Reading a Minibinder's Interface with a Bacterial Phosphatase Domain

A methionine sits on a loop of the target, a bacterial phosphotyrosine protein phosphatase I domain-containing protein, offering a flexible, oily side chain amid polar and acidic neighbours. Facing it is a helical minibinder of 94 residues.

Target sequence: MRFLFVCTGNTCRSPIAERLARRLYPEHEWQSAGVMPLYELQPLSARVITEAGGSAEGFSGQDVHDLDLSQFDHVILIGETARNHSGPLPEGVGQHIWYIFDPYNAIGTDEERLEIYREAREEILSHLEELASELGLEKASAG

Starting binder sequence: NDLEKLSRKERRRLRKQEKNFKILVKAYRILRRVQKLYKKFGKKVAKKLVKKAKKLFKKMYEYYEKGDFDKFQKIASGKLEDLEDEVDDLDDLQ

Co-folded model of the target and the binder:
């Protein structure tokens, strides 16, 4: 199946979701986009992806409005801005809505901000596991 | 009920947030216009403009997300208007 994660900036939540879903469910296609993409991956997003065994390489942002959404089986809207500003989903596309705090605004030292990014990652992984269970997706073998 | 507990200051801030979101969308649309001009006018002429537009949008995005609407609106009424005028001038060369 083909999946799209959408958030506001395509720089934190949706790239983390994309890259960890590719790691965990490699037999499916995973992409991400933003309503107003920054066209860059935040360094702390890359850090928490790689900590969890995913790859941050080759990431480039994309605008959800440039995509033909009918090519996806499921679209996951992360946050209120993504829900309200991604445009209507075509008939037959599964819609999922995740409310996850945006770590982009984390305040503090780099270490304190990293912990907020880790918390967002863990929420993403929890939602992803729930989605995978609902859809009968098989996790990659532990090896 | 929790809505009745919002102060006048908090309600004013929410209205500013909604207004400034529309301005942030405008800033993003200006960035998209510049990216299209990049394709048309070639790399040298538009490269500096694309870099300028990306930097400006990123800064406005950051101030908006932090809730620093005074700094956000200073950019909106200054540098963003200047960028829009520059892009409009280039569009008129069509």
């Amino acid at each position: 199946m083909r999946f799209l994660f959408v958030c506001t900036g395509n720089t934190c939540r949706s790239p983390i979701a994309e890259r960890l879903a590719r790691r965990l469910y490699p037999e499916h296609e995973w992409q991400s986009a933003g309503v107003m993409p920054l066209y860059e991956l935040q360094p702390l997003s890359a850090r928490v992806i790689t900590e969890a065994g995913g790859s941050a390489e080759g990431f480039s942002g994309q605008d959800v409005h440039d995509l033909d959404l009918s090519q996806f089986d499921h679209v996951i809207l992360i946050g209120e801005t993504a829900r309200n500003h991604s445009g209507p989903l075509p008939e037959g596309v599964g819609q999922h809505i995740w409310y996850i705090f945006d770590p982009y605004n984390a305040i503090g030292t780099d270490e304190e901000r990293l912990e907020i990014y880790r918390e967002a990652r863990e929420e993403i992984l929890s939602h992803l596991e729930e989605l995978a269970s609902e859809l009968g997706l098989e996790k990659a073998s532990a090896g | 009920n929790d809505l009745e507990k919002l102060s006048r200051k908090e309600r004013r801030r929410l209205r500013k947030q909604e207004k400034n979101f529309k301005i942030l969308v405008k800033a993003y649309r200006i960035l998209r216009r510049v990216q299209k001009l990049y394709k048309k006018f070639g790399k040298k002429v538009a490269k500096k403009l694309v870099k300028k537009a990306k930097k400006l949008f990123k800064k406005m995005y950051e101030y908006y997300e932090k809730g620093d609407f005074d700094k956000f609106q200073k950019i909106a009424s200054g540098k963003l208007e200047d960028l829009e005028d520059e892009v409009d001038d280039l569009d008129d060369l069509q």

That methionine is the target's M36, and the binder's first and second helices both reach it. All structures and effects described here come from computation, with nothing measured in an experiment. Every mutation is in the binder, and each variant is compared with the parent, the best design up to that point.

1. Take G to P at position 42, in a loop, and S to G at position 77, in the third helix. Neither original residue keeps contact with the target. What is the verdict? Prediction: neutral. The replacements also stay clear of the target, which probably explains the indifference. The parent stays.

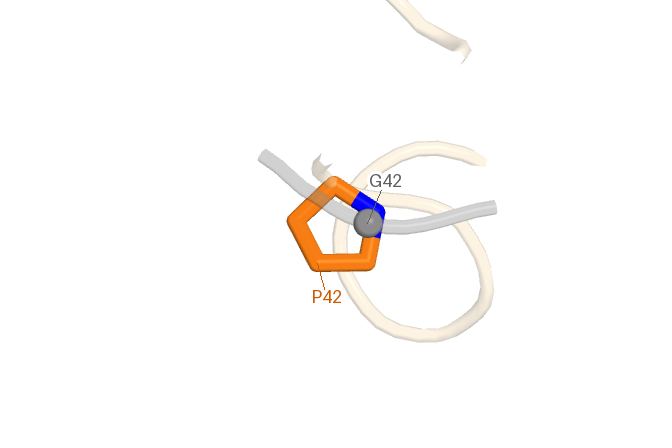
G to P at position 42, with the old side chain gray and the new one orange; target residues, blue in these close-ups, are too distant to appear. The close-ups each come from a single predicted structure, whose polar contacts are dashed; the discussion ignores those that don't recur across predictions.

2. Next come F to L at position 21 and E to T at position 65. F21, in the first helix, rests against the target's M36, T81 and H85. E65, in the second, lies against target Y104, hydrogen-bonds to N105 and sits near the like-charged D102. Should these mutations be avoided? Prediction: not necessarily; they are neutral. L21 only grazes M36 and H85, while T65 keeps the bonding to N105. Lost packing and relieved repulsion may cancel, or both may matter little. The parent stays.

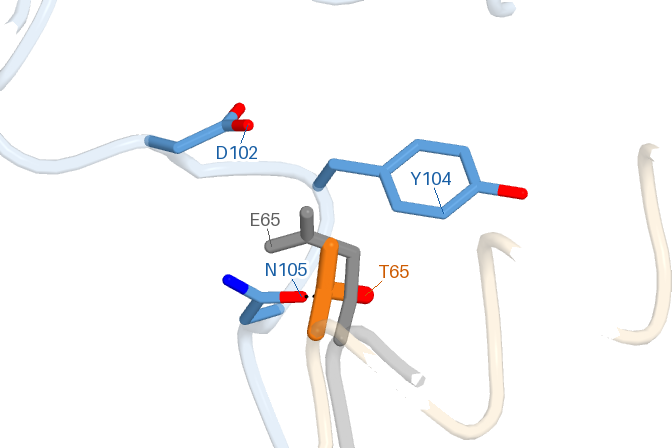
E to T at position 65, beside target D102, Y104 and N105.

3. Consider Y to H at position 28 and E to D at position 62. Y28, in the first helix, contacts the target's M36, P37 and D63 and hydrogen-bonds to Y39 and D63. E62, in the second, touches and hydrogen-bonds to target Y104. Does this make a weaker binder? Prediction: no, a stronger one. H28 keeps M36 and the bond to D63, and now bonds to the V35 backbone. D62 still bonds to Y104. Elsewhere, binder K54 meets target Y39, and binder E65 loses a hydrogen bond to N105. Shorter side chains may fit these polar partners better, though neither mutation can take sole credit. This variant becomes the parent.

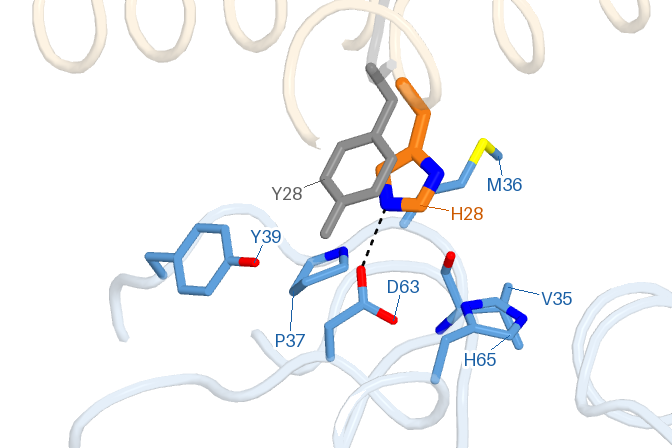
Y to H at position 28, among target V35, M36, P37, Y39, D63 and H65.

4. Now try F to L at position 21 with L to G at position 31. F21 lies against target M36, T81 and H85, while L31, also in the first helix, just brushes Y39. What is the effect on binding? Prediction: negative, strongly so. The binder docks differently, with L21 against target T8 and T81 and G31 out of contact. Since L21 was tolerated in variant 2, suspicion falls on the glycine, which can destabilize a helix.

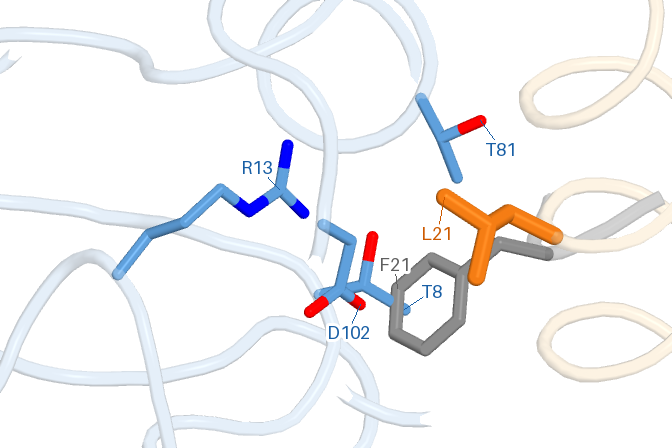
F to L at position 21 in an overlay of the designs, near target T8, R13, T81 and D102.

5. In the second helix, make F to Y at position 57 and Y to L at position 61. F57 presses against target M36 and L38. Y61 contacts T8, G9, L38 and Y104 and hydrogen-bonds to the G9 backbone. True or false: binding changes very little? Prediction: false; it deteriorates sharply. No reliable bound arrangement emerges. Leucine lacks the ring and hydroxyl of Y61, and Y57 brings a polar group to an oily patch, so either could be responsible.

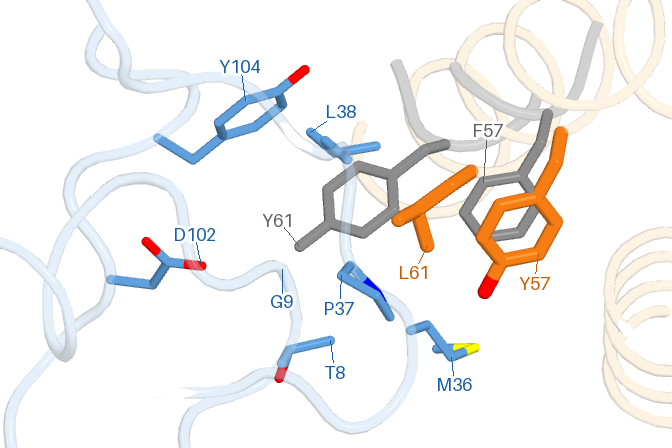
Y to L at position 61 and F to Y at position 57, overlaid near target T8, G9, M36, L38 and Y104.

6. Suppose we make L to E at position 24 and Y to R at position 61. L24, in the first helix, leans on target M36, and Y61 spans T8, G9, L38 and Y104. What is the verdict? Prediction: very detrimental. The binder cannot be placed with confidence. Both mutations put charge where uncharged side chains were nestled, and the cost of stripping water from those charges is a plausible cause.

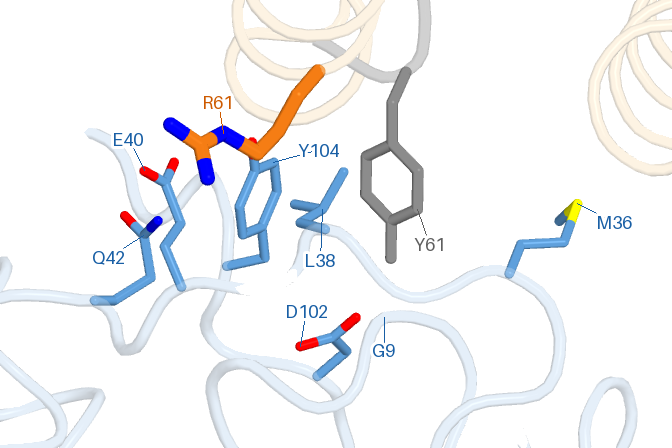
Y to R at position 61, overlaid near target G9, M36, L38, E40, D102 and Y104.

7. Take V to P at position 25, in the first helix, and K to N at position 54, in the second. V25 lightly touches target M36, and K54 lies along Y39. Should these be avoided? Prediction: yes, binding drops steeply. The modelled docking becomes uncertain. Proline lacks the backbone amide hydrogen that a helix needs and may distort the stretch facing M36, although the shorter N54 could contribute.

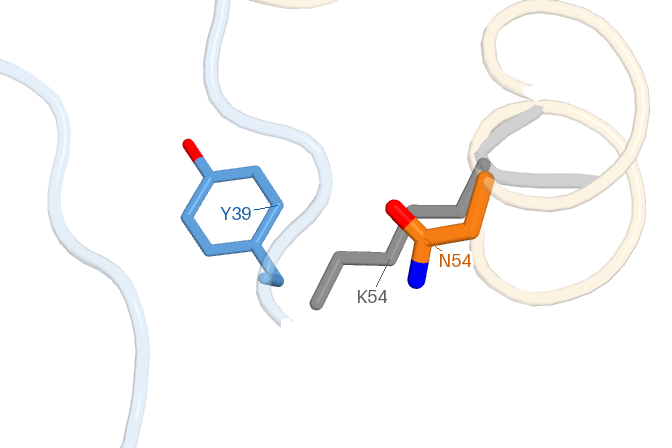
K to N at position 54, overlaid beside target Y39.

8. Now make H to Y at position 28 and F to L at position 72. H28 touches target M36 and bonds to V35 and D63, while F72, in the third helix, has no lasting target contact. Is this a weaker binder? Prediction: no, binding is essentially unchanged. Y28 recovers its original contacts and L72 stays off the interface, while binder K54 and K58 let go of target Y39 and E40, respectively. Either ring seems workable at position 28, which cautions against crediting variant 3 to histidine alone. The parent stays.

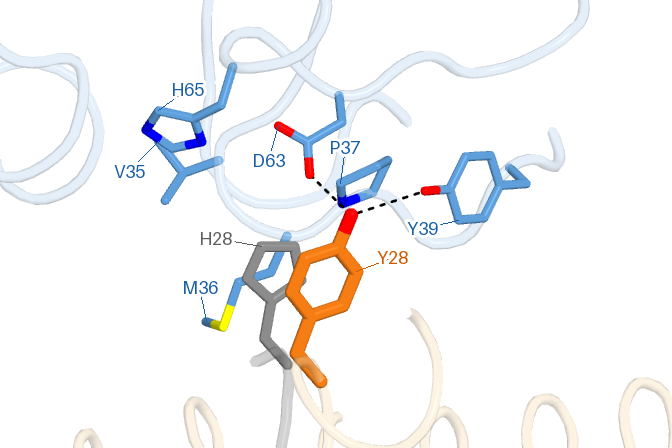
H to Y at position 28, among target V35, M36, P37, Y39, D63 and H65.

9. Consider R to K at position 32 and F to V at position 57. R32, in the first helix, forms salt bridges with target D63 and D66, and F57 covers M36 and L38. What is the effect? Prediction: negative, by a wide margin. No dependable complex is found. Lysine keeps the charge but lacks arginine's broad bonding head, and valine may be too short to cover the oily patch.

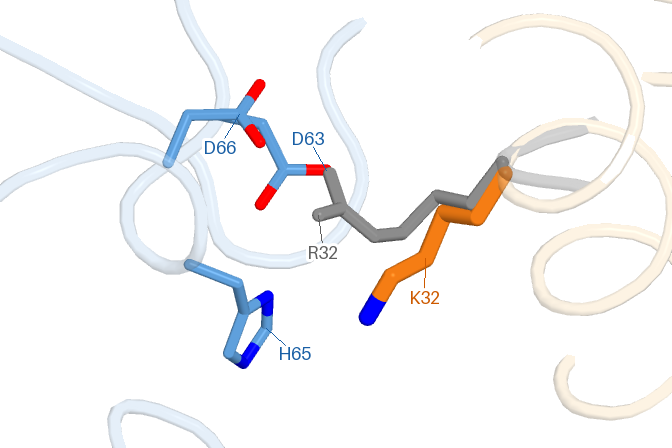
R to K at position 32, overlaid near target D63, H65 and D66.

10. At the same sites, try R to H at position 32 and F to I at position 57. Again R32 starts paired with target D63 and D66, and F57 against M36 and L38. True or false: binding hardly changes? Prediction: false; it deteriorates greatly. The binder's placement is again unresolved. Histidine is shorter and usually uncharged, and isoleucine offers no flat ring. With both positions changing together, we cannot apportion the loss.

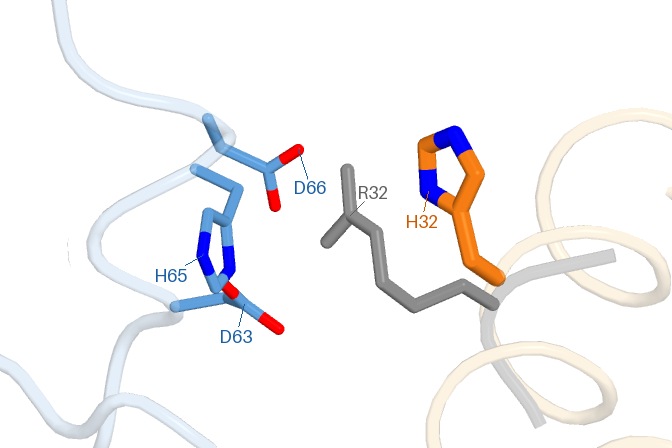
R to H at position 32, overlaid near target D63, H65 and D66.

11. Take E to W at position 65 and K to A at position 74. E65 now rests against target Y104 and N105, still close to the acidic D102. K74, in the third helix, makes no sustained target contact. What is the verdict? Prediction: beneficial. W65 settles against target T8, binder Y61 gains contact with M36, and A74 remains away from the target. New packing may help, as may removing a negative charge, though variant 2 removed it without gain. Alanine could also steady its helix, so the credit is unresolved. This variant becomes the parent.

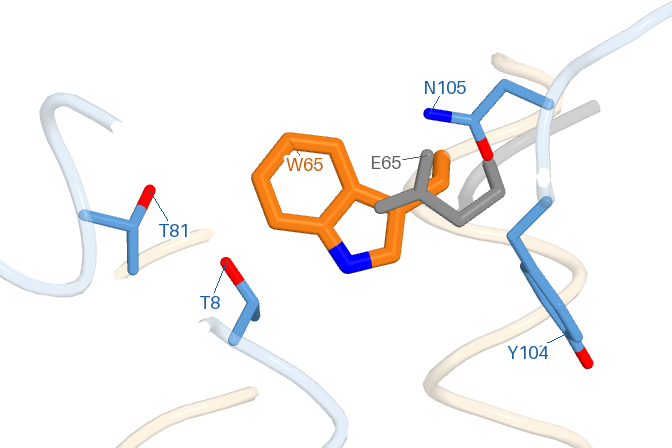
E to W at position 65, with target T8, T81, Y104 and N105.

12. Next are Y to F at position 61 and W to Q at position 65. Y61 contacts target T8, G9, M36, L38 and Y104 and bonds to the G9 backbone, while W65 touches T8. Should these be avoided? Prediction: yes, binding falls a long way. F61 keeps most of the packing but loses M36 and the G9 bond. Q65 bonds to D102 and lies against Y104 and N105, and binder H28 loses its bond to V35. The missing hydroxyl is a likely contributor.

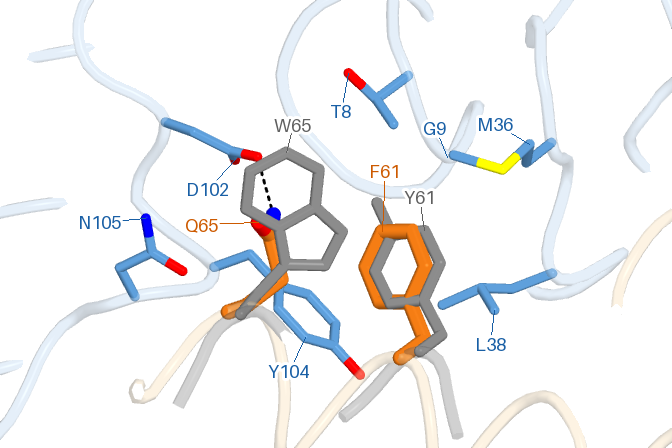
Y to F at position 61 and W to Q at position 65, near target T8, G9, M36, L38, D102, Y104 and N105.

13. Pair Q to R at position 17 with Y to F at position 61. Q17, in the first helix, sits off the interface, while Y61 lies between target M36 and Y104, bonded to G9. Does this weaken the binder? Prediction: yes, it is weaker, though less drastically than variant 12. R17 finds no partner, and F61 again gives up M36 and the G9 bond. The recurring loss suggests that tyrosine's hydroxyl helps seat the ring.

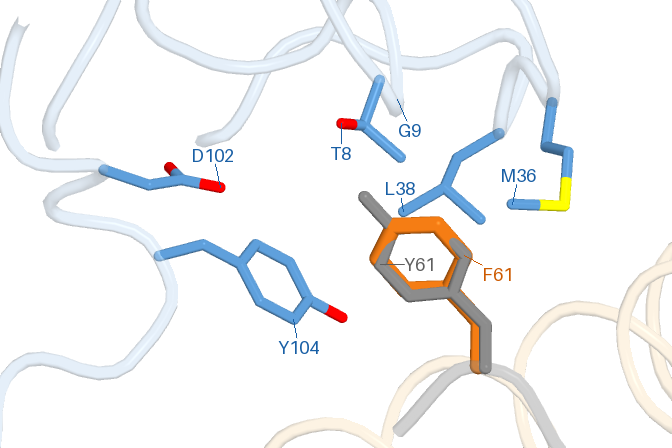
Y to F at position 61, among target T8, G9, M36, L38, D102 and Y104.

14. In the first helix, make F to H at position 21 and Q to M at position 35. F21 sits against target M36, T81 and H85, and Q35 hydrogen-bonds to Y39. What is the effect? Prediction: negative, and markedly. The binder shifts to another pose, where H21 bonds to target T8 and D102 and touches T81, and M35 has no partner. A polar ring may favor different neighbours, or the lost Y39 bond may let the helix slip.

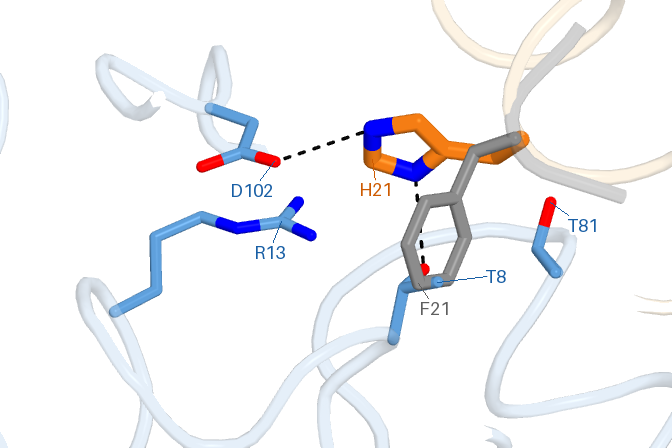
F to H at position 21 in an overlay of the designs, near target T8, R13, T81 and D102.

15. In the second helix, try K to R at position 58 and W to Q at position 65. K58 rests on target L38, and W65 on T8. True or false: binding changes very little? Prediction: true. R58 adds a bond to the L38 backbone and a salt bridge with E40, while Q65 meets Y104 and N105. Binder Y61 loses M36, and binder D62 stops nestling against Y104. Gains and losses may balance, and tryptophan appears replaceable here. The parent stays.

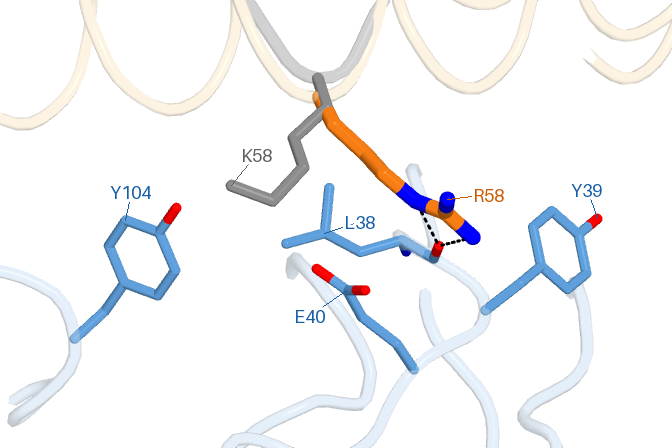
K to R at position 58, beside target L38, Y39, E40 and Y104.

16. Combine Q to R at position 17 with K to R at position 58. Q17 has no target partner, and K58 touches L38. What is the verdict? Prediction: neutral. R17 stays out of contact, R58 again engages L38 and E40, and binder D62 again loses its packing against Y104. The salt bridge may add little because water competes for it. Since R17 and Q65 each appear in a neutral variant, the losses in variants 12 and 13 probably stem mainly from F61. The parent stays.

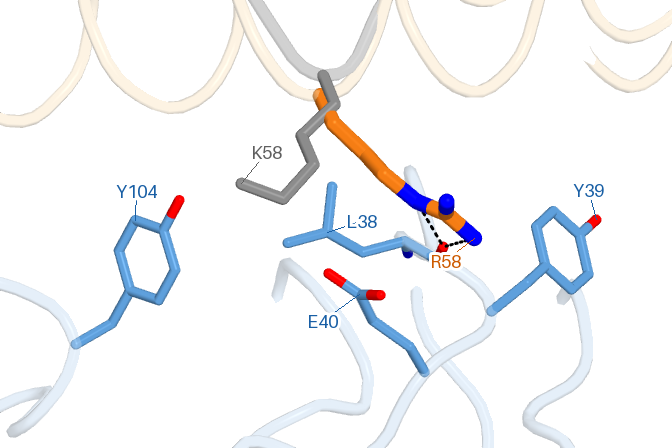
K to R at position 58, with target L38, Y39, E40 and Y104 drawn.

17. Take F to I at position 21 and Y to T at position 61. F21 contacts target M36, T81 and H85, while Y61 bonds to G9 amid T8, M36, L38 and Y104. Should these be avoided? Prediction: yes, binding drops severely. No trustworthy docking is obtained. Threonine has a hydroxyl but probably cannot reach as tyrosine does, and both replacements branch near the backbone, which suits helices less well.

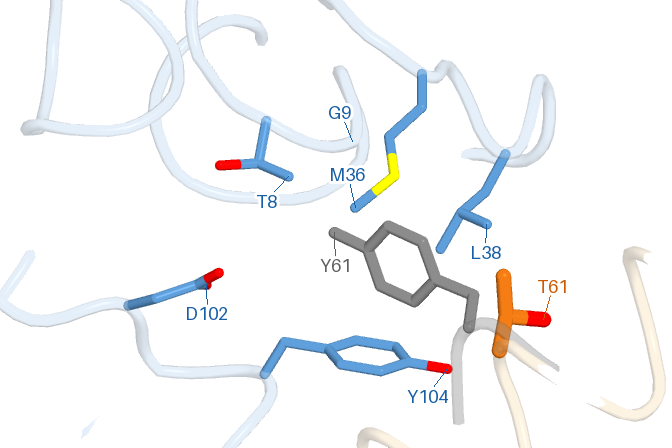
Y to T at position 61, overlaid near target T8, G9, M36, L38, D102 and Y104.

The best design overall is variant 11, which carries Y to H at position 28, E to D at position 62, E to W at position 65 and K to A at position 74. It is predicted to bind better than the starting design, with a confidently modelled interface.

Final binder sequence: NDLEKLSRKERRRLRKQEKNFKILVKAHRILRRVQKLYKKFGKKVAKKLVKKAKKLFKKMYDYYWKGDFDKFQAIASGKLEDLEDEVDDLDDLQ

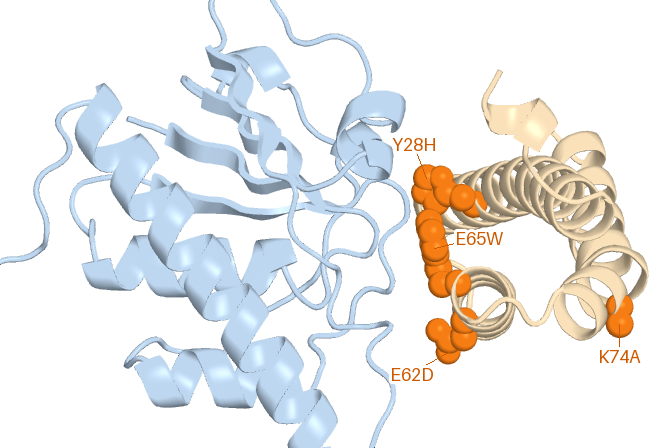
The final complex, with the target pale blue, the binder pale orange and the side chains that differ from the start as orange spheres.

So what does this target want? The predictions favor a nonpolar surround for its M36, supplied by binder F21, L24 and F57, with leucine tolerated at position 21 in one setting. The clearest preference is tyrosine at binder position 61, whose ring lies among target T8, M36, L38 and Y104 while it bonds to the G9 backbone.

Around that core, the predictions favor keeping binder R32 opposite target D63 and D66, although it was only ever changed alongside F57. Binder position 28 accepts a hydrogen-bonding ring, histidine or tyrosine, and the best design has D62 bonded to target Y104, with Q35 and K54 against target Y39. Binder position 58 takes lysine or arginine, and position 65 accommodates tryptophan or, alongside R58, glutamine.

Because the mutations came in pairs, the warnings are inferences. The predictions argue against replacing Y61, shrinking F57, placing charged or polar groups in the cluster around target M36, and introducing glycine or proline into the first helix where it faces the target.